Side-chain swaps in a nanobody modelled against a BON domain protein

The target was a BON domain protein from Alienimonas.

Target sequence, possibly a single domain of the protein: MAAAAFLLDRPHANLAQDLHRRASGALASSSHFRTQPVFCTVENTDEGDAVVLSGAVPSWHHKQLAQQAVMGALGRSGAFVRNRLTVAAR

Starting nanobody sequence, numbered sequentially rather than by an antibody scheme: QVQLVESGGGLVQAGGSLRLSCAASGRTVRIEKAGWFRQAPGKERDIVAAIGPSGDSTYYADSVKGRFTISRDNAKNTVYLQMNSLKPEDTAVYYCNARYVYLGSGKYAGSWGQGTQVTVSS

Backbone model:
Amino acid sequence: MAAAAFLLDRPHANLAQDLHRRASGALASSSHFRTQPVFCTVENTDEGDAVVLSGAVPSWHHKQLAQQAVMGALGRSGAFVRNRLTVAAR
Amino acid sequence: QVQLVESGGGLVQAGGSLRLSCAASGRTVRIEKAGWFRQAPGKERDIVAAIGPSGDSTYYADSVKGRFTISRDNAKNTVYLQMNSLKPEDTAVYYCNARYVYLGSGKYAGSWGQGTQVTVSS
């Protein structure tokens, strides 16, 4: 399984890109957030890797939906969500 | 490595104008969507304006509608914030955030710029 072992040598730098891809994908595939001004970034913190949500959503329900979608995409990765979305009626 | 670099901040009198720029370095990425955020001392970083990949979709916070205009120049990989009729309440560090795609690999990434100070005096 040399090819599989070679692929497993993709270290921590690719982890941040993978986390971003998962989070962005979850938001992009959702009808609630595809066109909303919701942004995500990955930050390395003292508590571990965080996926930070920034921007605006039209309700508290949307804020919770965004967090749930991203948390689901992260699974058991060990990363957590830091939700800094502003609730702003449109 | 791609860096988002803000510029165009400074000191301006109330009623004046400034234009901020956010540029992604190099030809290796295309900005997909971008937003301007601001942070005044003691406050959280809040969204000001955002623009979609084609420029057709925009968002503005209520506090800046009619005074600020977000735009983009995709050939230069640059996003702009034109700020007119500035008020002392607009004083803050302004940050851009962008989702961008690496042209070679098709992979997405995103980051903050380092910020540019805008100070509006009365």

All structures were computer models, and every effect on binding was predicted from those models rather than measured.

After K33N+Y59E+N97L+Y108F, predicted affinity was far lower than for the starting design. The binder's K33, in CDR1, had hydrogen-bonded to the backbone of target V38 and, along with N97 in CDR3, had rested against target F39. Binder Y59 in CDR2 had covered target P37 and A56, while Y108 only grazed target H20. The variant could not be placed reliably on the target, so its contacts were unknown. Shortening the lysine or replacing the aromatic ring with a charge could each have been costly, but the four swaps could not be separated. The starting sequence remained the working design.

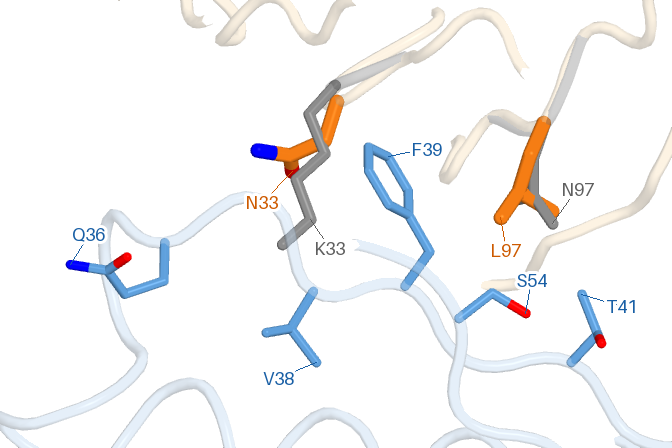
K33N and N97L near target V38 and F39, with the variant laid onto the earlier pose, old side chains in gray, new ones in orange and target residues in blue. Here and below, any dashes link polar atoms that lie close in one sampled model; some don't hold up in repeat predictions, and the text doesn't count them.

G35A merited a look, and it impaired predicted binding. The binder's G35, in CDR1, had lain at the very edge of contact with target F39, and the alanine variant had no dependable binding geometry. Because the swap added only a methyl group, the result suggested that there was little spare room beside the F39 ring, or that the binder needed glycine's backbone freedom here. Glycine was retained.

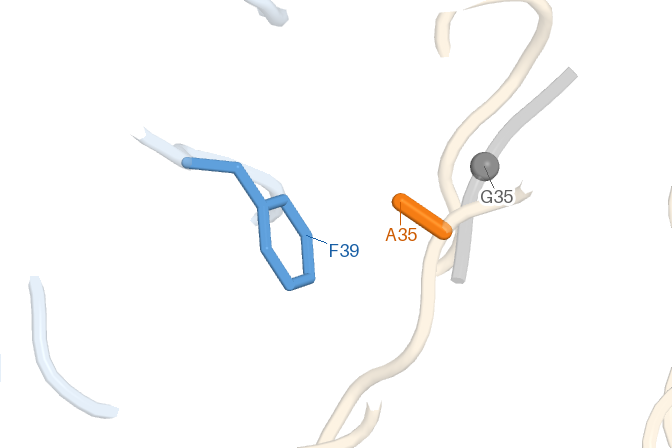
G35A beside target F39.

Once the binder acquired R99E, the complex was predicted to be more stable. The arginine, in CDR3, had brushed target S24 and A28. The glutamate made similarly faint contact with target H20, S24, F39 and C40, and no salt bridge or hydrogen bond appeared to account for the gain. A shorter, acidic side chain may have been easier to accommodate on a target that carries several arginines and histidines in this region. The variant became the working design.

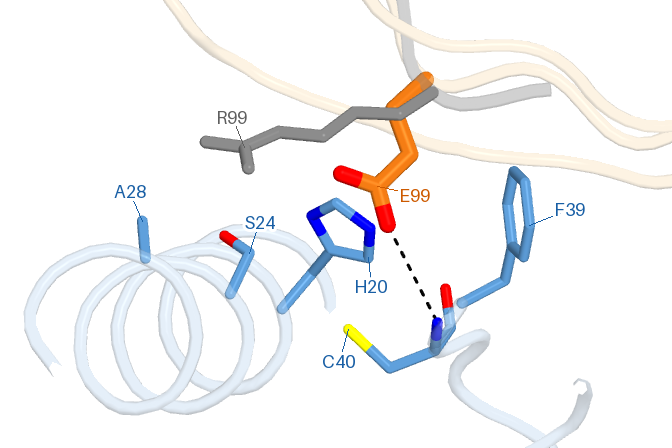
R99E with target H20, S24, A28, F39 and C40.

For the A50L+S111N variant, predicted affinity fell sharply relative to the working design. The binder's A50, in CDR2, had packed against target F39, and S111 in CDR3 had just reached target T41. No trustworthy complex emerged for the variant. Leucine may have crowded an aromatic ring that alanine already fitted closely, although the asparagine could also have contributed. Neither swap was kept.

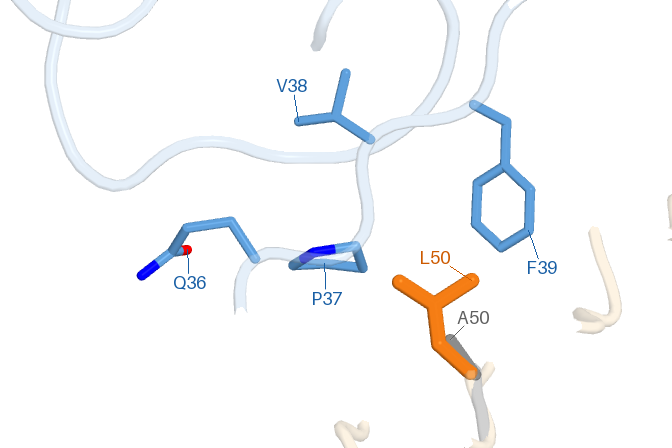
A50L near target Q36, P37, V38 and F39, with the variant laid onto the earlier pose.

With Y59K, predicted binding deteriorated greatly against the working design. The binder's tyrosine had lain on P37 and A56, two nonpolar loop residues of the target, and with lysine in its place the binding mode became uncertain. A flat aromatic ring can cover such a patch well, whereas a flexible, charged chain offers less surface and is costly to bury. This single swap showed that a change at position 59 was enough to unsettle the modelled complex, and tyrosine stayed.

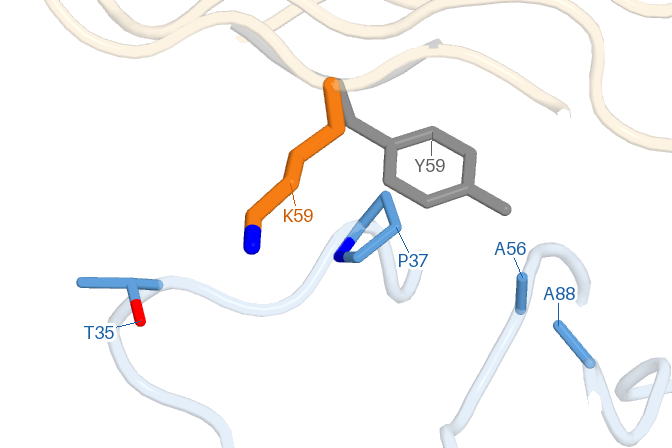
Y59K near target P37 and A56, with the variant laid onto the earlier pose.

In the modelled complex, the K107R+G110P variant bound about as favorably as the working design. Both swaps were in CDR3, and the binder shifted on the target. Proline gave up the backbone hydrogen bond that G110 had made to target H20 and only skimmed target T41. Meanwhile R107, replacing a lysine with no consistent contact, made a backbone hydrogen bond to H20, as did binder A109, which also packed against it. Binder Y108 gained contact with target Q17, but framework W112 left target S54. The gains and losses apparently cancelled, and the working design was unchanged.

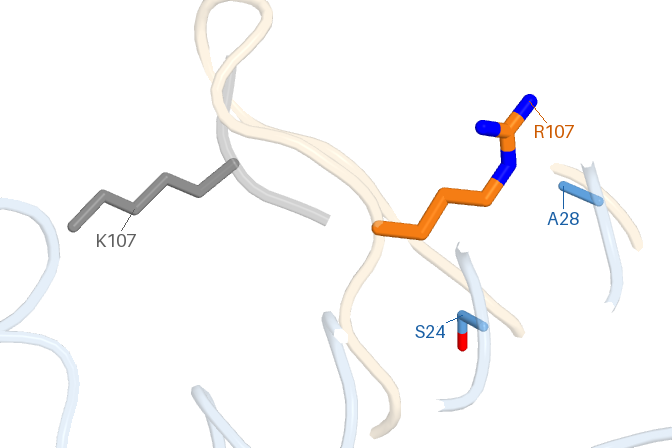
K107R with target S24 and A28, with the old binder laid onto the new pose.

After A34L+A50W+Y108L+A109S, predicted affinity was lower. The binder's W50 reached beyond target F39 to T35, Q36 and P37, but L108 only grazed target H20 and S24, where the tyrosine had been packing. Framework D46 also lost its hydrogen bond to target T86. Binder positions 34 and 109 kept their marginal contacts with F39 and H20, respectively. The broader reach of tryptophan evidently did not offset the losses, and its bulk may itself have disturbed the fit. The set was discarded.

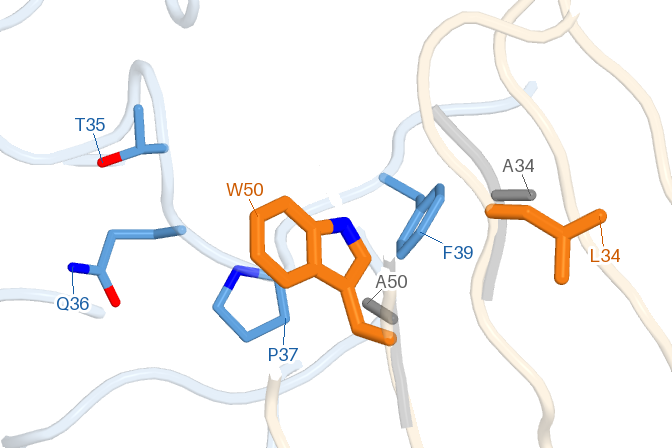
A50W and A34L with target T35, Q36, P37 and F39.

A109S+G110A also merited a look, and it improved predicted binding. At binder position 110, the glycine's backbone hydrogen bond to target H20 gave way to packing of alanine against the same helical residue. S109 touched H20 as lightly as A109 had. The added methyl group probably supplied a close contact and may have stiffened CDR3, although the two swaps were not examined apart in this background. Both entered the working design.

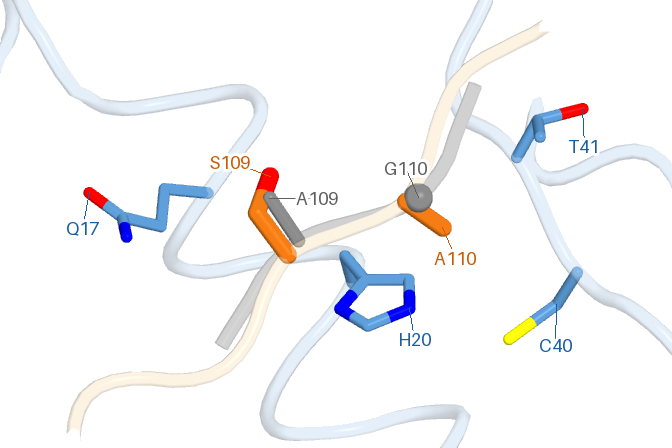
G110A and A109S with target Q17, H20, C40 and T41.

When the binder took on S54N+E99L+Y108P+A110S, the complex was predicted to be much less stable. The binder moved on the target. Its L99 packed on target A28 and R34, P108 lost touch with the target, and S110 merely brushed S24 where alanine had packed on H20. Binder position 54 made no lasting contact in either form. Binder K33 found hydrogen bonds to the backbone of target F33 and Q36, and framework F37 met target T41. However, F37 left target S54 and G55, and framework I47 also left G55. The new contacts seemed a poor exchange for the original framework packing, and none of the swaps was adopted.

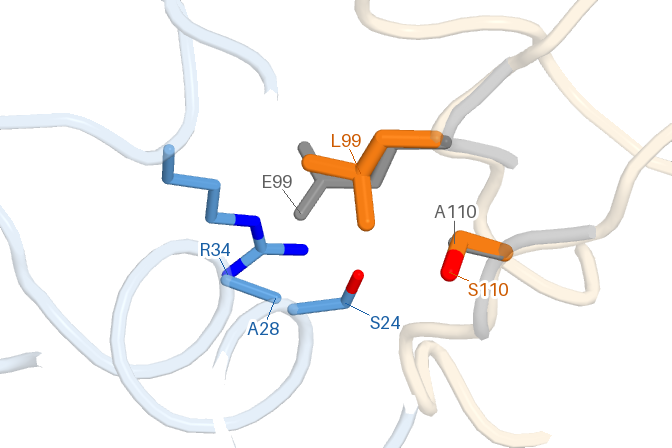
E99L and A110S with target S24, A28 and R34, with the old binder laid onto the new pose.

For the N97S+S109E variant, predicted affinity dropped far below that of the working design. The binder's N97 had packed on target F39 and S109 had been marginally in touch with H20, but the variant's position on the target was unresolved. Serine may have been too short to support the F39 ring, or the added charge may have been unwelcome near the target helix. The pair was dropped.

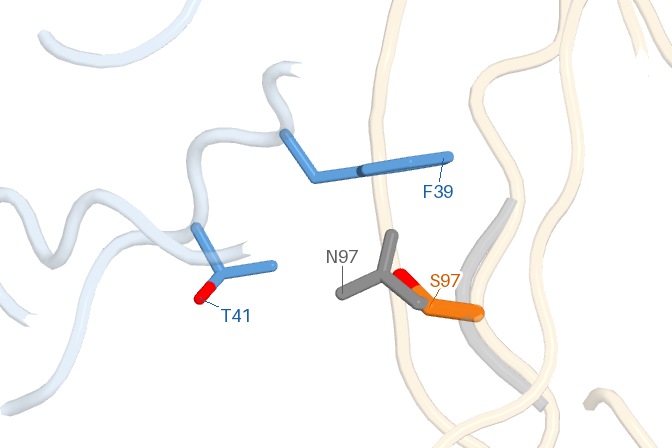
N97S near target F39 and T41, with the variant laid onto the earlier pose.

With Y59D+Y102E+K107F+S111G, predicted binding deteriorated severely, and no reliable complex was obtained. Among the replaced binder residues, Y102 and K107 had only skimmed target Q17, and S111 had skimmed T41. Y59 alone had made substantial contact, on target P37 and A56. Placing a short acid on that nonpolar patch was the likeliest cause, in line with Y59K, though the other swaps could not be excluded. The working design stood.

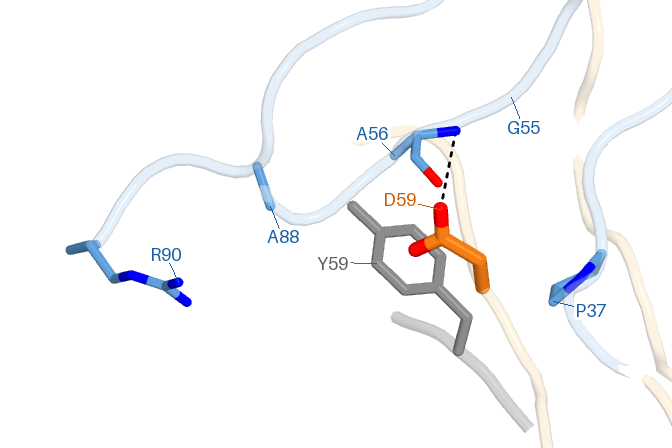
Y59D with target P37, G55, A56, A88 and R90.

In the models, the G35K+Y59V variant bound far less favorably than the working design and lacked a well-defined placement. Lysine introduced a long, charged chain beside target F39, at a binder position where even alanine had been unfavorable. Valine kept position 59 nonpolar but was probably too small to span target P37 and A56. Either swap might have sufficed, so the design did not establish whether valine alone was tolerated. Both were rejected.

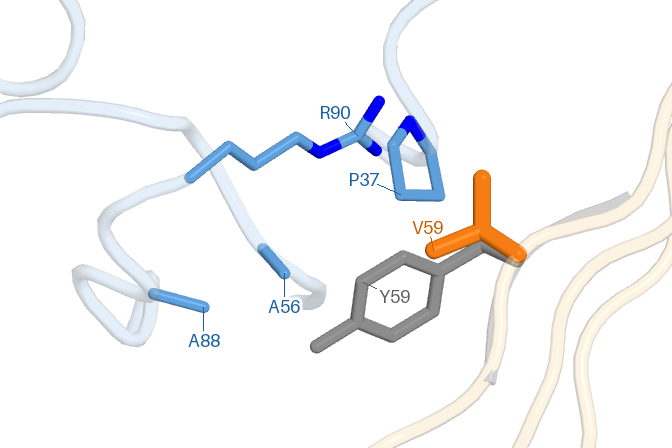
Y59V near target P37 and A56, with the variant laid onto the earlier pose.

After N97D, predicted affinity was far lower. The binder's asparagine had packed against target F39, and the aspartate variant could not be positioned with confidence. The two side chains are almost the same size and shape, which pointed to the chemistry as the cause. A carboxylate is costly to strip of water, and a phenylalanine ring offers little in return. N97 stayed in the working design.

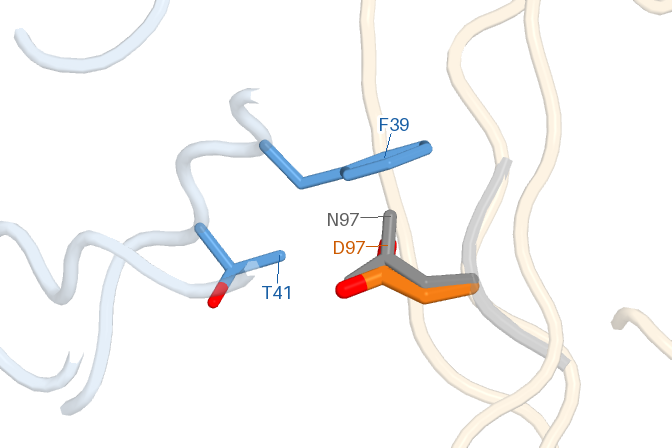
N97D near target F39 and T41, with the variant laid onto the earlier pose.

K107D+Y108T was worth examining, and it improved predicted binding. The binder's K107 had brushed target Q17, whereas D107 made no persistent contact. T108 lightly touched Q17 and H20, much as the tyrosine had touched H20. These contacts did not explain the gain. K107 had been close to target R21 in the starting model, so reversing its charge may have eased repulsion, but neither swap was isolated. Both were carried forward.

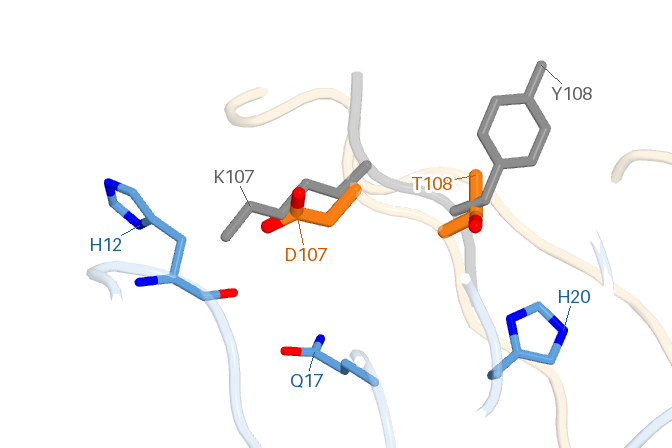
Y108T and K107D with target H12, Q17 and H20.

Once the binder gained E32P+G52I+S54E+N97L, the complex was predicted to be more stable. In CDR2, two positions that had made no steady contact now engaged a target loop: I52 packed on T35, Q36 and P37, and E54 on R34 and T35. The glutamate's charge suited the neighboring arginine, although only packing was seen. Binder L97 kept the contact with target F39 using a nonpolar side chain, and E99 moved its packing from H20 to F39. P32 in CDR1, like the glutamate before it, stayed clear of the target. The wider interface plausibly explained the gain, but no single swap could be credited. N97L had also been part of the first design, whose poor prediction therefore more likely arose from its other swaps. All four swaps joined the working design.

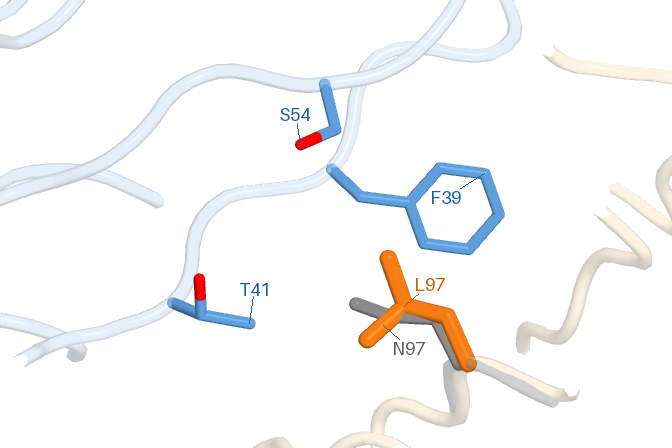
N97L with target F39, T41 and S54.

For the E54G+L97D variant, predicted affinity fell relative to the working design. Glycine at binder position 54 gave up the packing on target R34 and T35, and D97 again set a charge against F39. Binder D46 lost its hydrogen bond and packing with target T86, and I47 lost contact with A56. Polar contacts appeared elsewhere: hydrogen bonds from binder Q1 to target Q17 and from K33 to the Q36 backbone, and a salt bridge between binder D107 and target R21. They apparently did not compensate, in agreement with the earlier result for aspartate at position 97. E54 and L97 were retained.

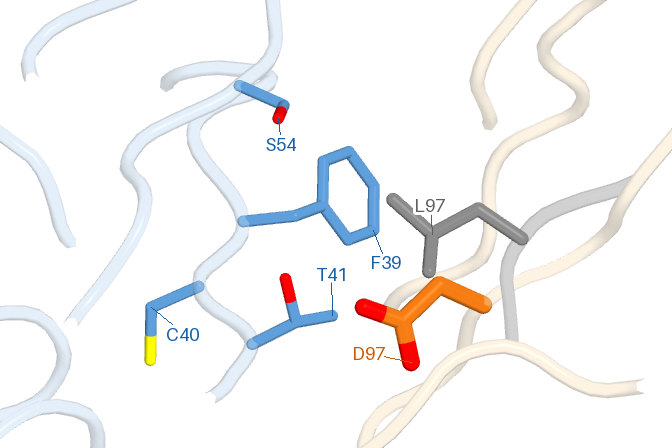
L97D with target F39, C40, T41 and S54.

With T108V, predicted binding held about steady. Valine has nearly the shape of threonine, and it made the same glancing contacts with target Q17 and H20, suggesting that the hydroxyl group contributed little. Binder E99 and W112 lost their packing on target F39 and S54, respectively, without a clear effect on the outcome. Threonine was kept.

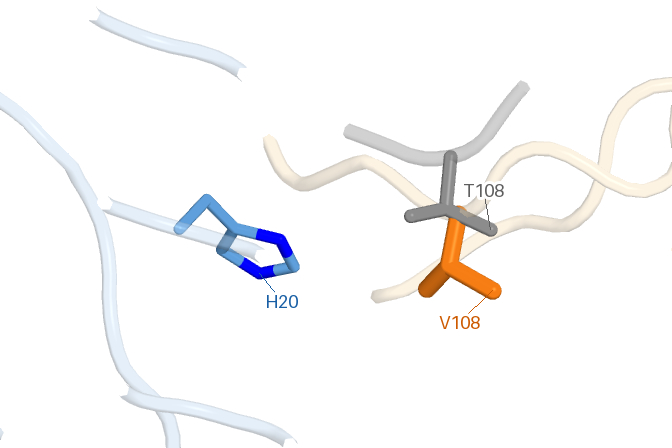
T108V beside target H20.

The best design overall carried E32P+G52I+S54E+N97L+R99E+K107D+Y108T+A109S+G110A. It was predicted to bind far better than the starting nanobody, and its interface was modelled with confidence.

Final sequence: QVQLVESGGGLVQAGGSLRLSCAASGRTVRIPKAGWFRQAPGKERDIVAAIIPEGDSTYYADSVKGRFTISRDNAKNTVYLQMNSLKPEDTAVYYCLAEYVYLGSGDTSASWGQGTQVTVSS

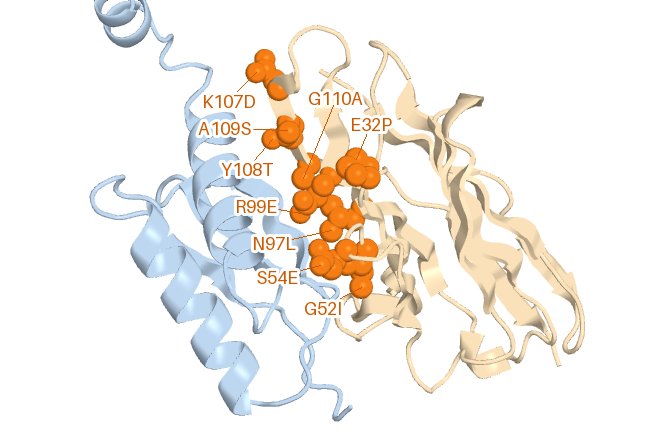
The whole final complex, with the target in pale blue, the binder in pale orange and the side chains that differ from the start as orange spheres.

The predictions favored a binder that closely surrounded target F39, using K33, F37, A50, L97 and E99, with K33 also hydrogen-bonded to the V38 backbone. Near that ring they preferred glycine at binder position 35, a small residue at 50 and an uncharged one at 97, either asparagine or leucine. Target P37 and A56 were best covered by the aromatic Y59, supported by framework I47. Framework F37 and W112 on target S54, and D46 bonded to target T86, completed this face. At the edges, the favored designs placed a branched nonpolar residue at binder position 52 and glutamate at 54 against the target's R34 to P37 loop, and alanine at 110 against H20, although each arrived alongside other swaps. Glutamate was preferred to arginine at 99, an acid at 107 belonged to a favorable pair, and threonine and valine were interchangeable at 108. The predictions argued against replacing Y59, adding bulk at 35 or 50, putting aspartate at 97, and trading the framework contacts for scattered polar ones.